The target is an OsmC family protein from unclassified Acidithiobacillales.

Target sequence: MSRRVFRLRLEARYQEPENLIAELEAQSEEEGQWREFVLGPAVPGFLIFVYAIANCQHQNLRLGATECGLALDMADGLVEVVTDAAWRMESLHVRFEAQLRSGRATREDVDHVIARMRGCPVSVNLADIPDVEISVRLI

Starting binder sequence: NKKKEKRKKQLEEELKQLKKMAKAVKKQEREYIAEGLADSEQVKQLRLAYKAFLSAIQVVEEELAQQ

Structure prediction before any mutation:
């Protein structure tokens, strides 16, 4: 197999005050099935890297939303990485959907959260990836 | 003030967990290097993972500074 696809899902629930994390769970895809992801010595290094990206993006989402005064109920994130046969990344797609406890996010709020997520130092160090997508929906 | 203290304690605990993850990544990197795989893509990936955890740590540290 010359091309590899890795998918990791991050699910979060929040609590008062200021969107503190109440629950955080990760799942990775294996042979078409989602399985709980637990960091440990048997985890392949690349999957650890994918989790690290997901975690960093999630923290930036959480901080960005908090700065906008948004109260989050839960978030669901999907990170997909595609590599070639030499393990070089061809694409990085980060997609989060976060549900508000009440109200609606403005365009300015969404732009702020996206800017936080895109400002992650990991994004800067991955400038050679030809296909990068980072998006969030605040619903 | 109770809200402030709860926030600080939770963020400090989260920071502790992130630092533990960063340490685990460095441990795995050292194990690969000890196996003679210093130039591998796996070590390169672990180094990037370390940077990602440091970035998450920076976010939480920024949050703590805003109290």

All structures and outcomes here were computed, not measured, with each design judged at its predicted interface.

## Mutant 1: Arg7 to Lys

Arg7, in the binder's first helix, lay against target Leu20 and formed a salt bridge with target Glu18. Changing it to Lys gave a large predicted gain, and this mutant became the baseline. Lys kept the same contacts, so they do not explain the gain. Small adjustments elsewhere may have contributed, including a new hydrogen bond from binder Ser55 to the backbone of target Val122.

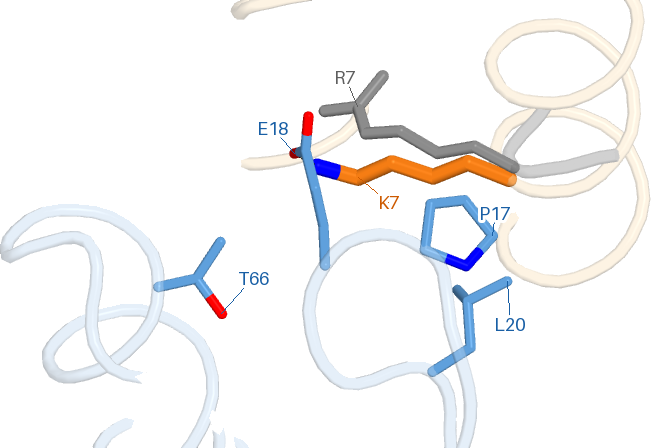
Binder Arg7 (gray) to Lys (orange), with target Pro17, Glu18, Leu20 and Thr66 in blue. These views use one predicted model apiece and draw its polar contacts as dashes; the text follows the consensus of the predictions, so the two can differ.

## Mutant 2: Lys3 to Glu

Binder Lys3, in the first helix, paired with target Glu16 and touched target Pro17. With Glu in its place, predicted binding was much weaker, and the edit was dropped. The proline contact survived, but the salt bridge did not. Reversing the charge probably turned an attraction into a repulsion.

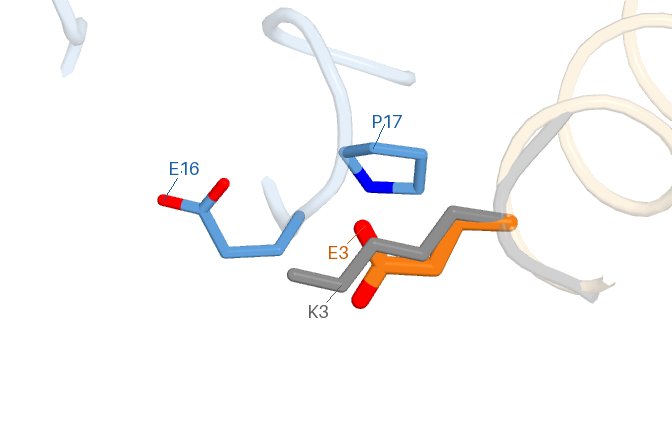
Binder Lys3 to Glu, beside target Glu16 and Pro17.

## Mutant 3: Ala56 to Tyr

In the binder's second helix, Ala56 rested on target Cys56. The edit to Tyr caused a large predicted loss, leaving the baseline unchanged. The mutant could not be placed reliably on the target, perhaps because a rigid aromatic ring needed more room than this site offered.

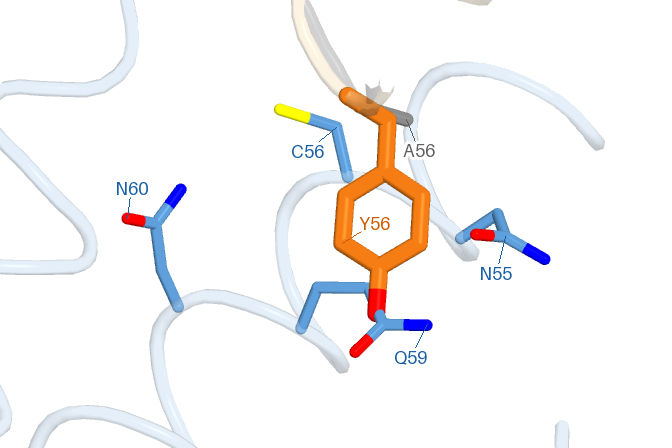
Binder Ala56 to Tyr, overlaid on the baseline pose, with target Asn55, Cys56, Gln59 and Asn60.

## Mutant 4: Glu62 to Asp

Binder Glu62, late in the second helix, formed a salt bridge with target Arg116, touched target Leu63 and lay near the like-charged target Glu67. Shortening it to Asp made predicted binding far weaker, so Glu stayed. Asp held no lasting contact with the target. It carried the same charge, but with one less methylene it probably could not reach the arginine.

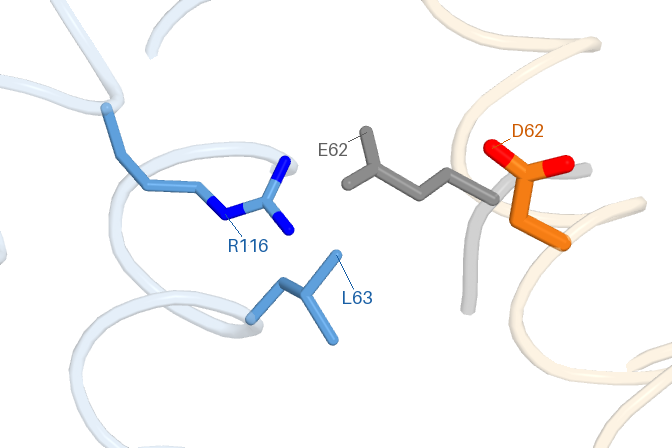
Binder Glu62 to Asp, with target Leu63 and Arg116.

## Mutant 5: Ala24 to Leu and Gln45 to His

Binder Ala24, in the first helix, had no consistent partner. Binder Gln45, in the second, lay against target Gly45, Phe46 and Trp87 and hydrogen-bonded to the phenylalanine's backbone. Changing them to Leu and His produced a predicted gain, and both edits entered the baseline.

Leu24 reached target Leu39, while His45 stayed against target Phe46 and Trp87 without the hydrogen bond. Added hydrophobic contact or a ring beside aromatic neighbors could have helped, but neither edit was tested alone.

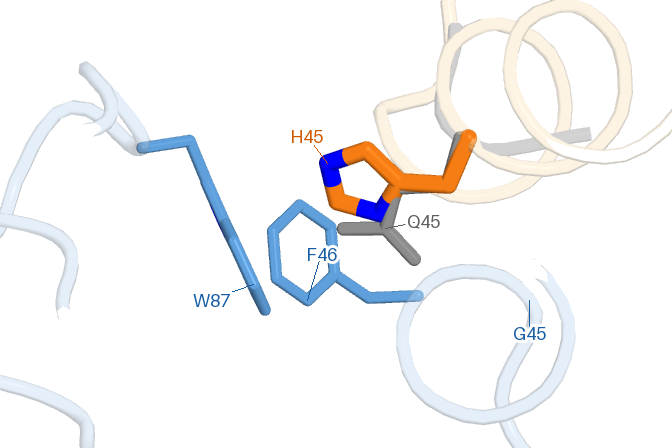
Binder Gln45 to His, with target Gly45, Phe46 and Trp87.

## Mutant 6: Lys6 to Asn and Phe53 to Arg

In the first helix, binder Lys6 hydrogen-bonded to target Gln15 and the backbone of target Glu16, and touched target Leu20. In the second, binder Phe53 sat against target Tyr51 and Ala52. Replacing them with Asn and Arg brought a large predicted loss, and neither edit was kept.

No dependable bound arrangement emerged. Burying a charge in place of the phenyl ring may have been costly, as may shortening the lysine, but the effects could not be separated.

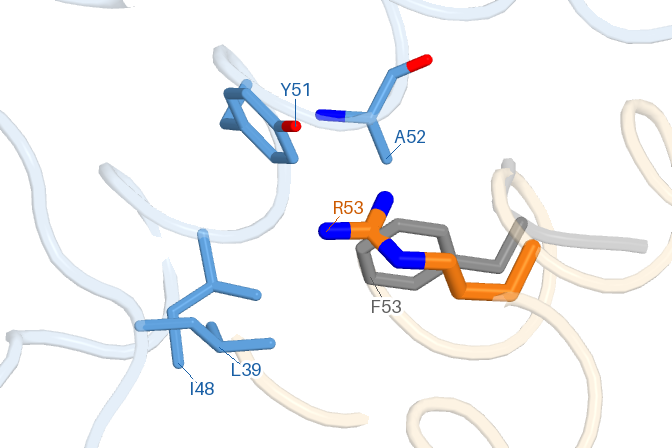
Binder Phe53 to Arg, overlaid on the baseline pose, with target Leu39, Ile48, Tyr51 and Ala52.

## Mutant 7: Gln28 to Tyr

Binder Gln28, in the first helix, only grazed target Gly40, Pro41, Val43 and Ile48. Predicted binding was stronger with Tyr, which joined the baseline. The ring settled against target Leu39, Gly40 and Pro41, and binder Tyr32 and Gln42 gained hydrogen bonds to the backbone of the same loop. A broad aromatic face probably covered this loop better than a flexible amide did.

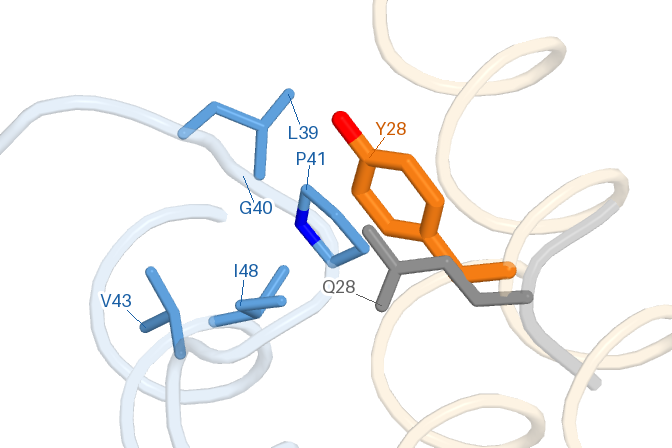
Binder Gln28 to Tyr, with target Leu39, Gly40, Pro41, Val43 and Ile48.

## Mutant 8: Ala49 to Thr

Binder Ala49, in the second helix, nestled against target Ile48 and Phe49. The edit to Thr led to a large predicted loss and was discarded. The binder's placement became uncertain, which suggested that a branched, partly polar side chain fitted poorly against this close hydrophobic surface.

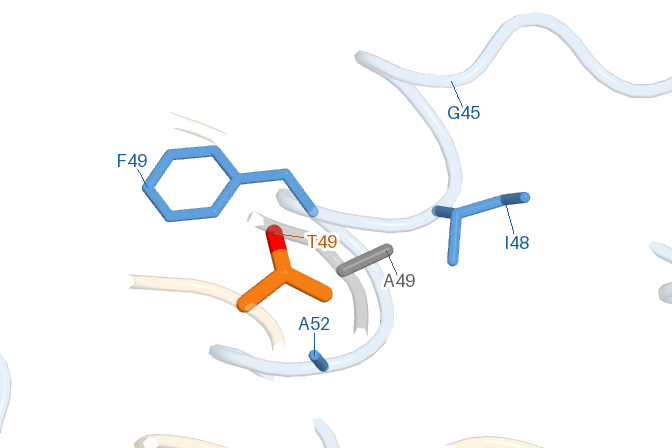
Binder Ala49 to Thr, with target Gly45, Ile48, Phe49 and Ala52.

## Mutant 9: Ala56 to Val

Binder Ala56, now touching target Asn55 and Cys56, was changed to Val. Predicted binding was about the same, and the baseline kept Ala. Val held both contacts, although neighboring binder Ala52 and Val59 lost some packing. The site apparently had room for modest growth, even though it had not accepted Tyr.

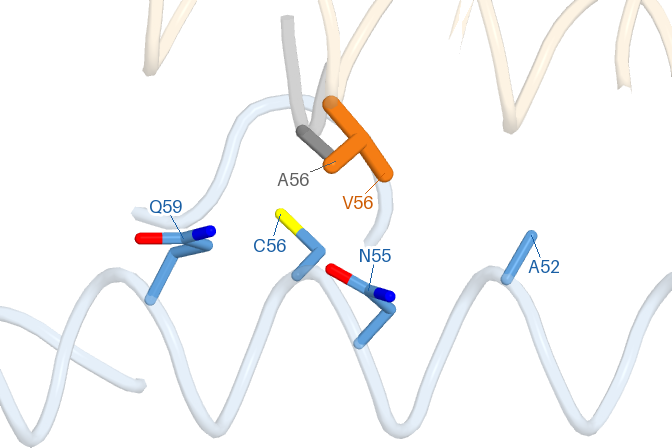
Binder Ala56 to Val, with target Ala52, Asn55, Cys56 and Gln59.

## Mutant 10: Leu48 to Met and Ala52 to His

Binder Leu48 and Ala52, in the second helix, both contacted target Phe49, and the latter also met target Ala52. Editing them to Met and His left predicted binding essentially level, so the baseline stood.

Both kept their partners. Met48 added target Ser123, while His52 added target Ile53 and Val122 and a hydrogen bond to the backbone of target Ser123. The cost of burying a polar ring, or contacts lost elsewhere, may have offset these additions.

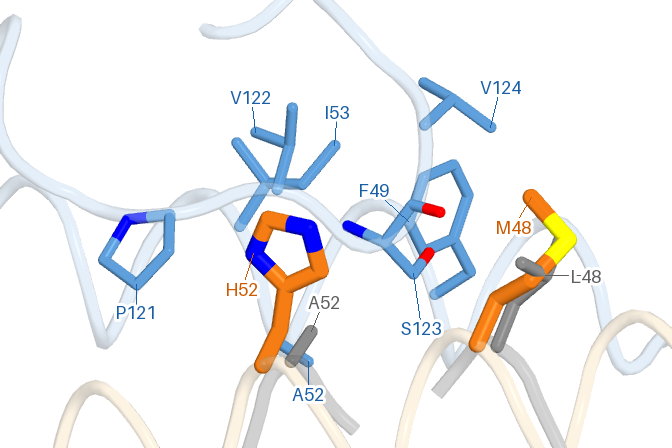
Binder Ala52 to His and Leu48 to Met, with target residues including Phe49, Ile53, Val122 and Ser123.

## Mutant 11: Glu41 to Phe

Early in the second helix, binder Glu41 leaned on target Trp87. Substituting Phe gave neither a clear predicted gain nor a loss, and was not carried forward. Phe touched the same tryptophan and nothing new. This contact may have been too exposed to reward a hydrophobic ring.

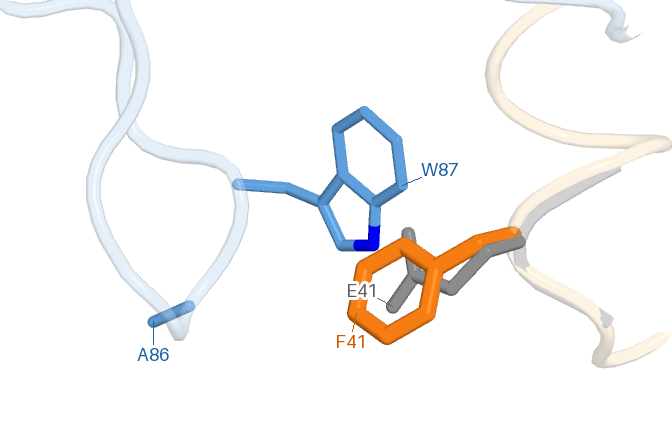
Binder Glu41 to Phe, beside target Ala86 and Trp87.

## Mutant 12: Ser55 to Asp and Ala56 to Gln

In the second helix, binder Ser55 lay against target Pro121 and Val122, and binder Ala56 against target Asn55 and Cys56. With Asp and Gln in their places, predicted binding hardly changed, and the baseline was retained.

Asp55 hydrogen-bonded to target Asn125. Gln56 did so to target Asn55 and the backbone of target Ala52, while touching target Cys56 and Val122. The binder also shifted, and its Lys6 lost hydrogen bonds, so one set of interactions was probably traded for another.

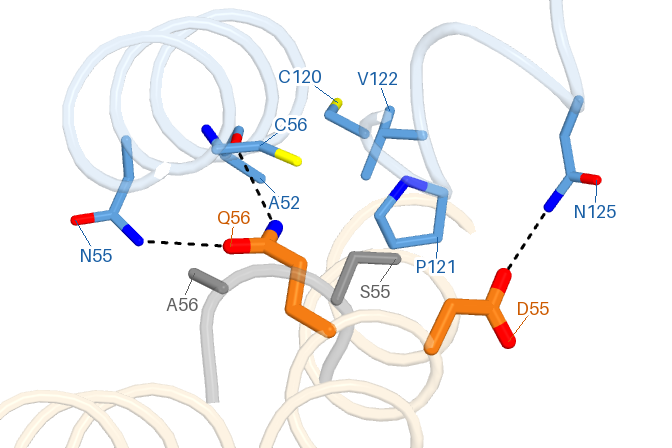
Binder Ala56 to Gln and Ser55 to Asp, with target residues including Ala52, Asn55, Cys56, Val122 and Asn125.

## Mutant 13: Lys7 to Asn

Binder Lys7 had a salt bridge to target Glu18 and touched target Leu20. The edit to Asn was roughly neutral for predicted binding, and Lys remained. Asn hydrogen-bonded to the glutamate and contacted target Pro17 and Leu20. A positive charge therefore seemed dispensable here, and the two smaller residues may simply have fitted more easily than Arg.

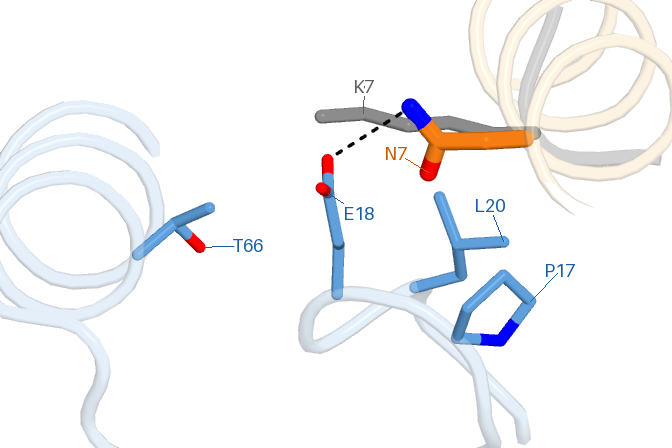
Binder Lys7 to Asn, with target Pro17, Glu18, Leu20 and Thr66.

## Mutant 14: Glu14 to Asn

Binder Glu14, in the first helix, rested against target Ile21. Changing it to Asn made little predicted difference, and the edit was set aside. Asn exchanged that packing for a hydrogen bond to target Gln59, plausibly an interaction of similar worth.

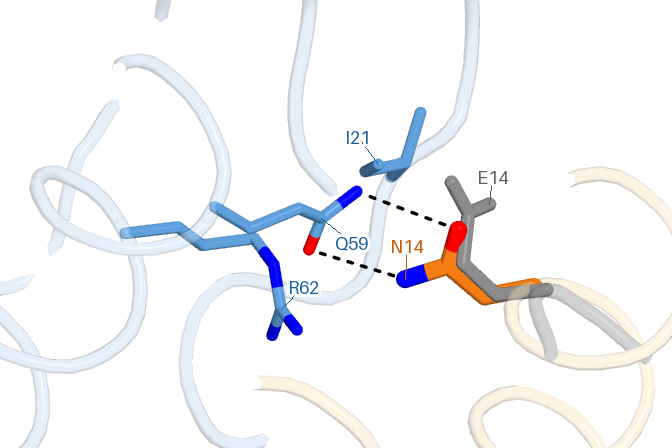
Binder Glu14 to Asn, with target Ile21, Gln59 and Arg62.

## Mutant 15: Gln10 to His and Gln66 to Ala

Binder Gln10, in the first helix, touched target Leu20, while binder Gln66, at the end of the second, hydrogen-bonded to target Glu67. Predicted binding held steady with His and Ala, and neither was adopted. His10 added packing and a backbone hydrogen bond with target Ile21, whereas Ala66 had no stable partner. The edits may have cancelled, or each may have mattered little.

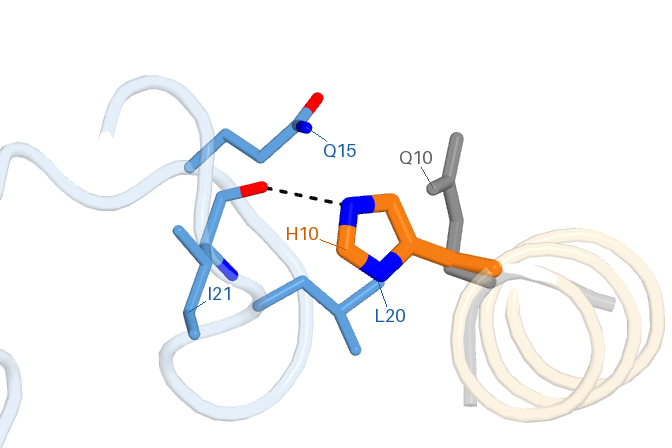
Binder Gln10 to His, with target Gln15, Leu20 and Ile21.

## Mutant 16: Glu14 to Asp and Leu18 to Glu

Along the first helix, binder Glu14 contacted target Ile21, and binder Leu18 just brushed target Asn55 and Gln59. Replacing them with Asp and Glu left predicted binding much as before, and the baseline did not change. Asp14 nearly lost the isoleucine, while binder Glu18 hydrogen-bonded to both target amides. Such bonds compete with water, which may explain the lack of net benefit.

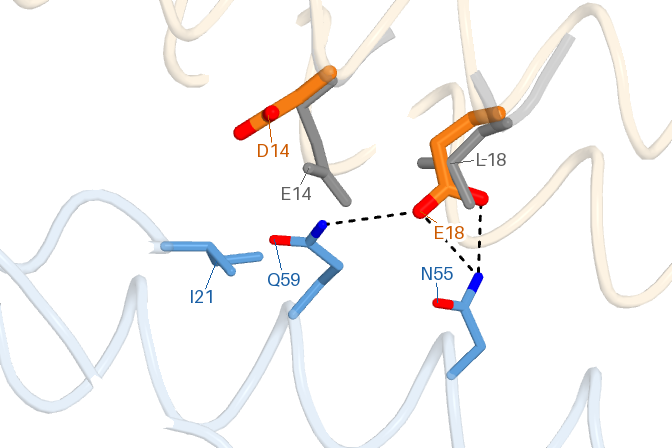
Binder Leu18 to Glu and Glu14 to Asp, with target Ile21, Asn55 and Gln59.

## The resulting design

Mutant 7 was the best design overall, carrying Arg7 to Lys, Ala24 to Leu, Gln28 to Tyr and Gln45 to His. Its interface was modelled with confidence, and its predicted binding was far stronger than that of the starting design.

Final binder sequence: NKKKEKKKKQLEEELKQLKKMAKLVKKYEREYIAEGLADSEQVKHLRLAYKAFLSAIQVVEEELAQQ

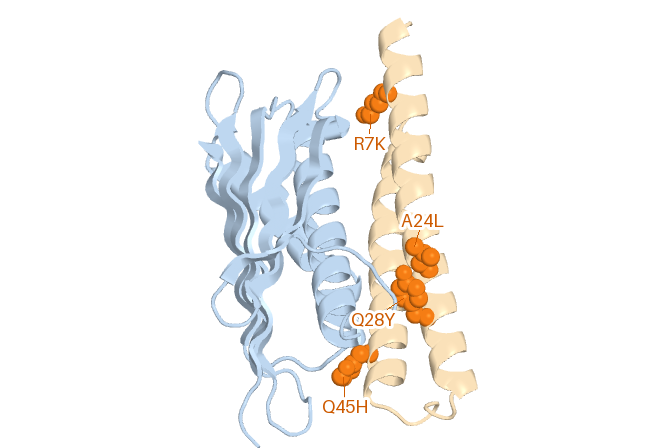
The whole final complex, with the target in pale blue, the binder in pale orange and side chains changed from the start as orange spheres.

## What this target wants from a binder

At the center of the interface, the predictions favor small side chains against the target helix running through Ile48, Phe49 and Cys56. That means Ala at binder position 49, and Ala or the slightly larger Val at 56. Binder Met21 and Phe53 supply hydrophobic packing on target Tyr51, though neither was tested alone. Over the target loop from Leu39 to Pro41, the predictions favor an aromatic Tyr at binder position 28. They also favor binder Leu24 and His45 as a pair, facing target Leu39 and the target aromatics Phe46 and Trp87, respectively.

Near the binder's termini, they favor charges with the sign and reach to form salt bridges: Lys3 for target Glu16, and Glu62 for target Arg116. Binder position 7 suits Lys or Asn beside target Glu18, while binder positions 10, 14, 18, 41, 48, 52, 55 and 66 tolerated the edits tried, often with new contacts but no predicted gain.

The binder edits to avoid, by these predictions, are a reversed charge at 3, a shortened acid at 62, Thr at 49, a large ring at 56, and Asn6 combined with Arg53.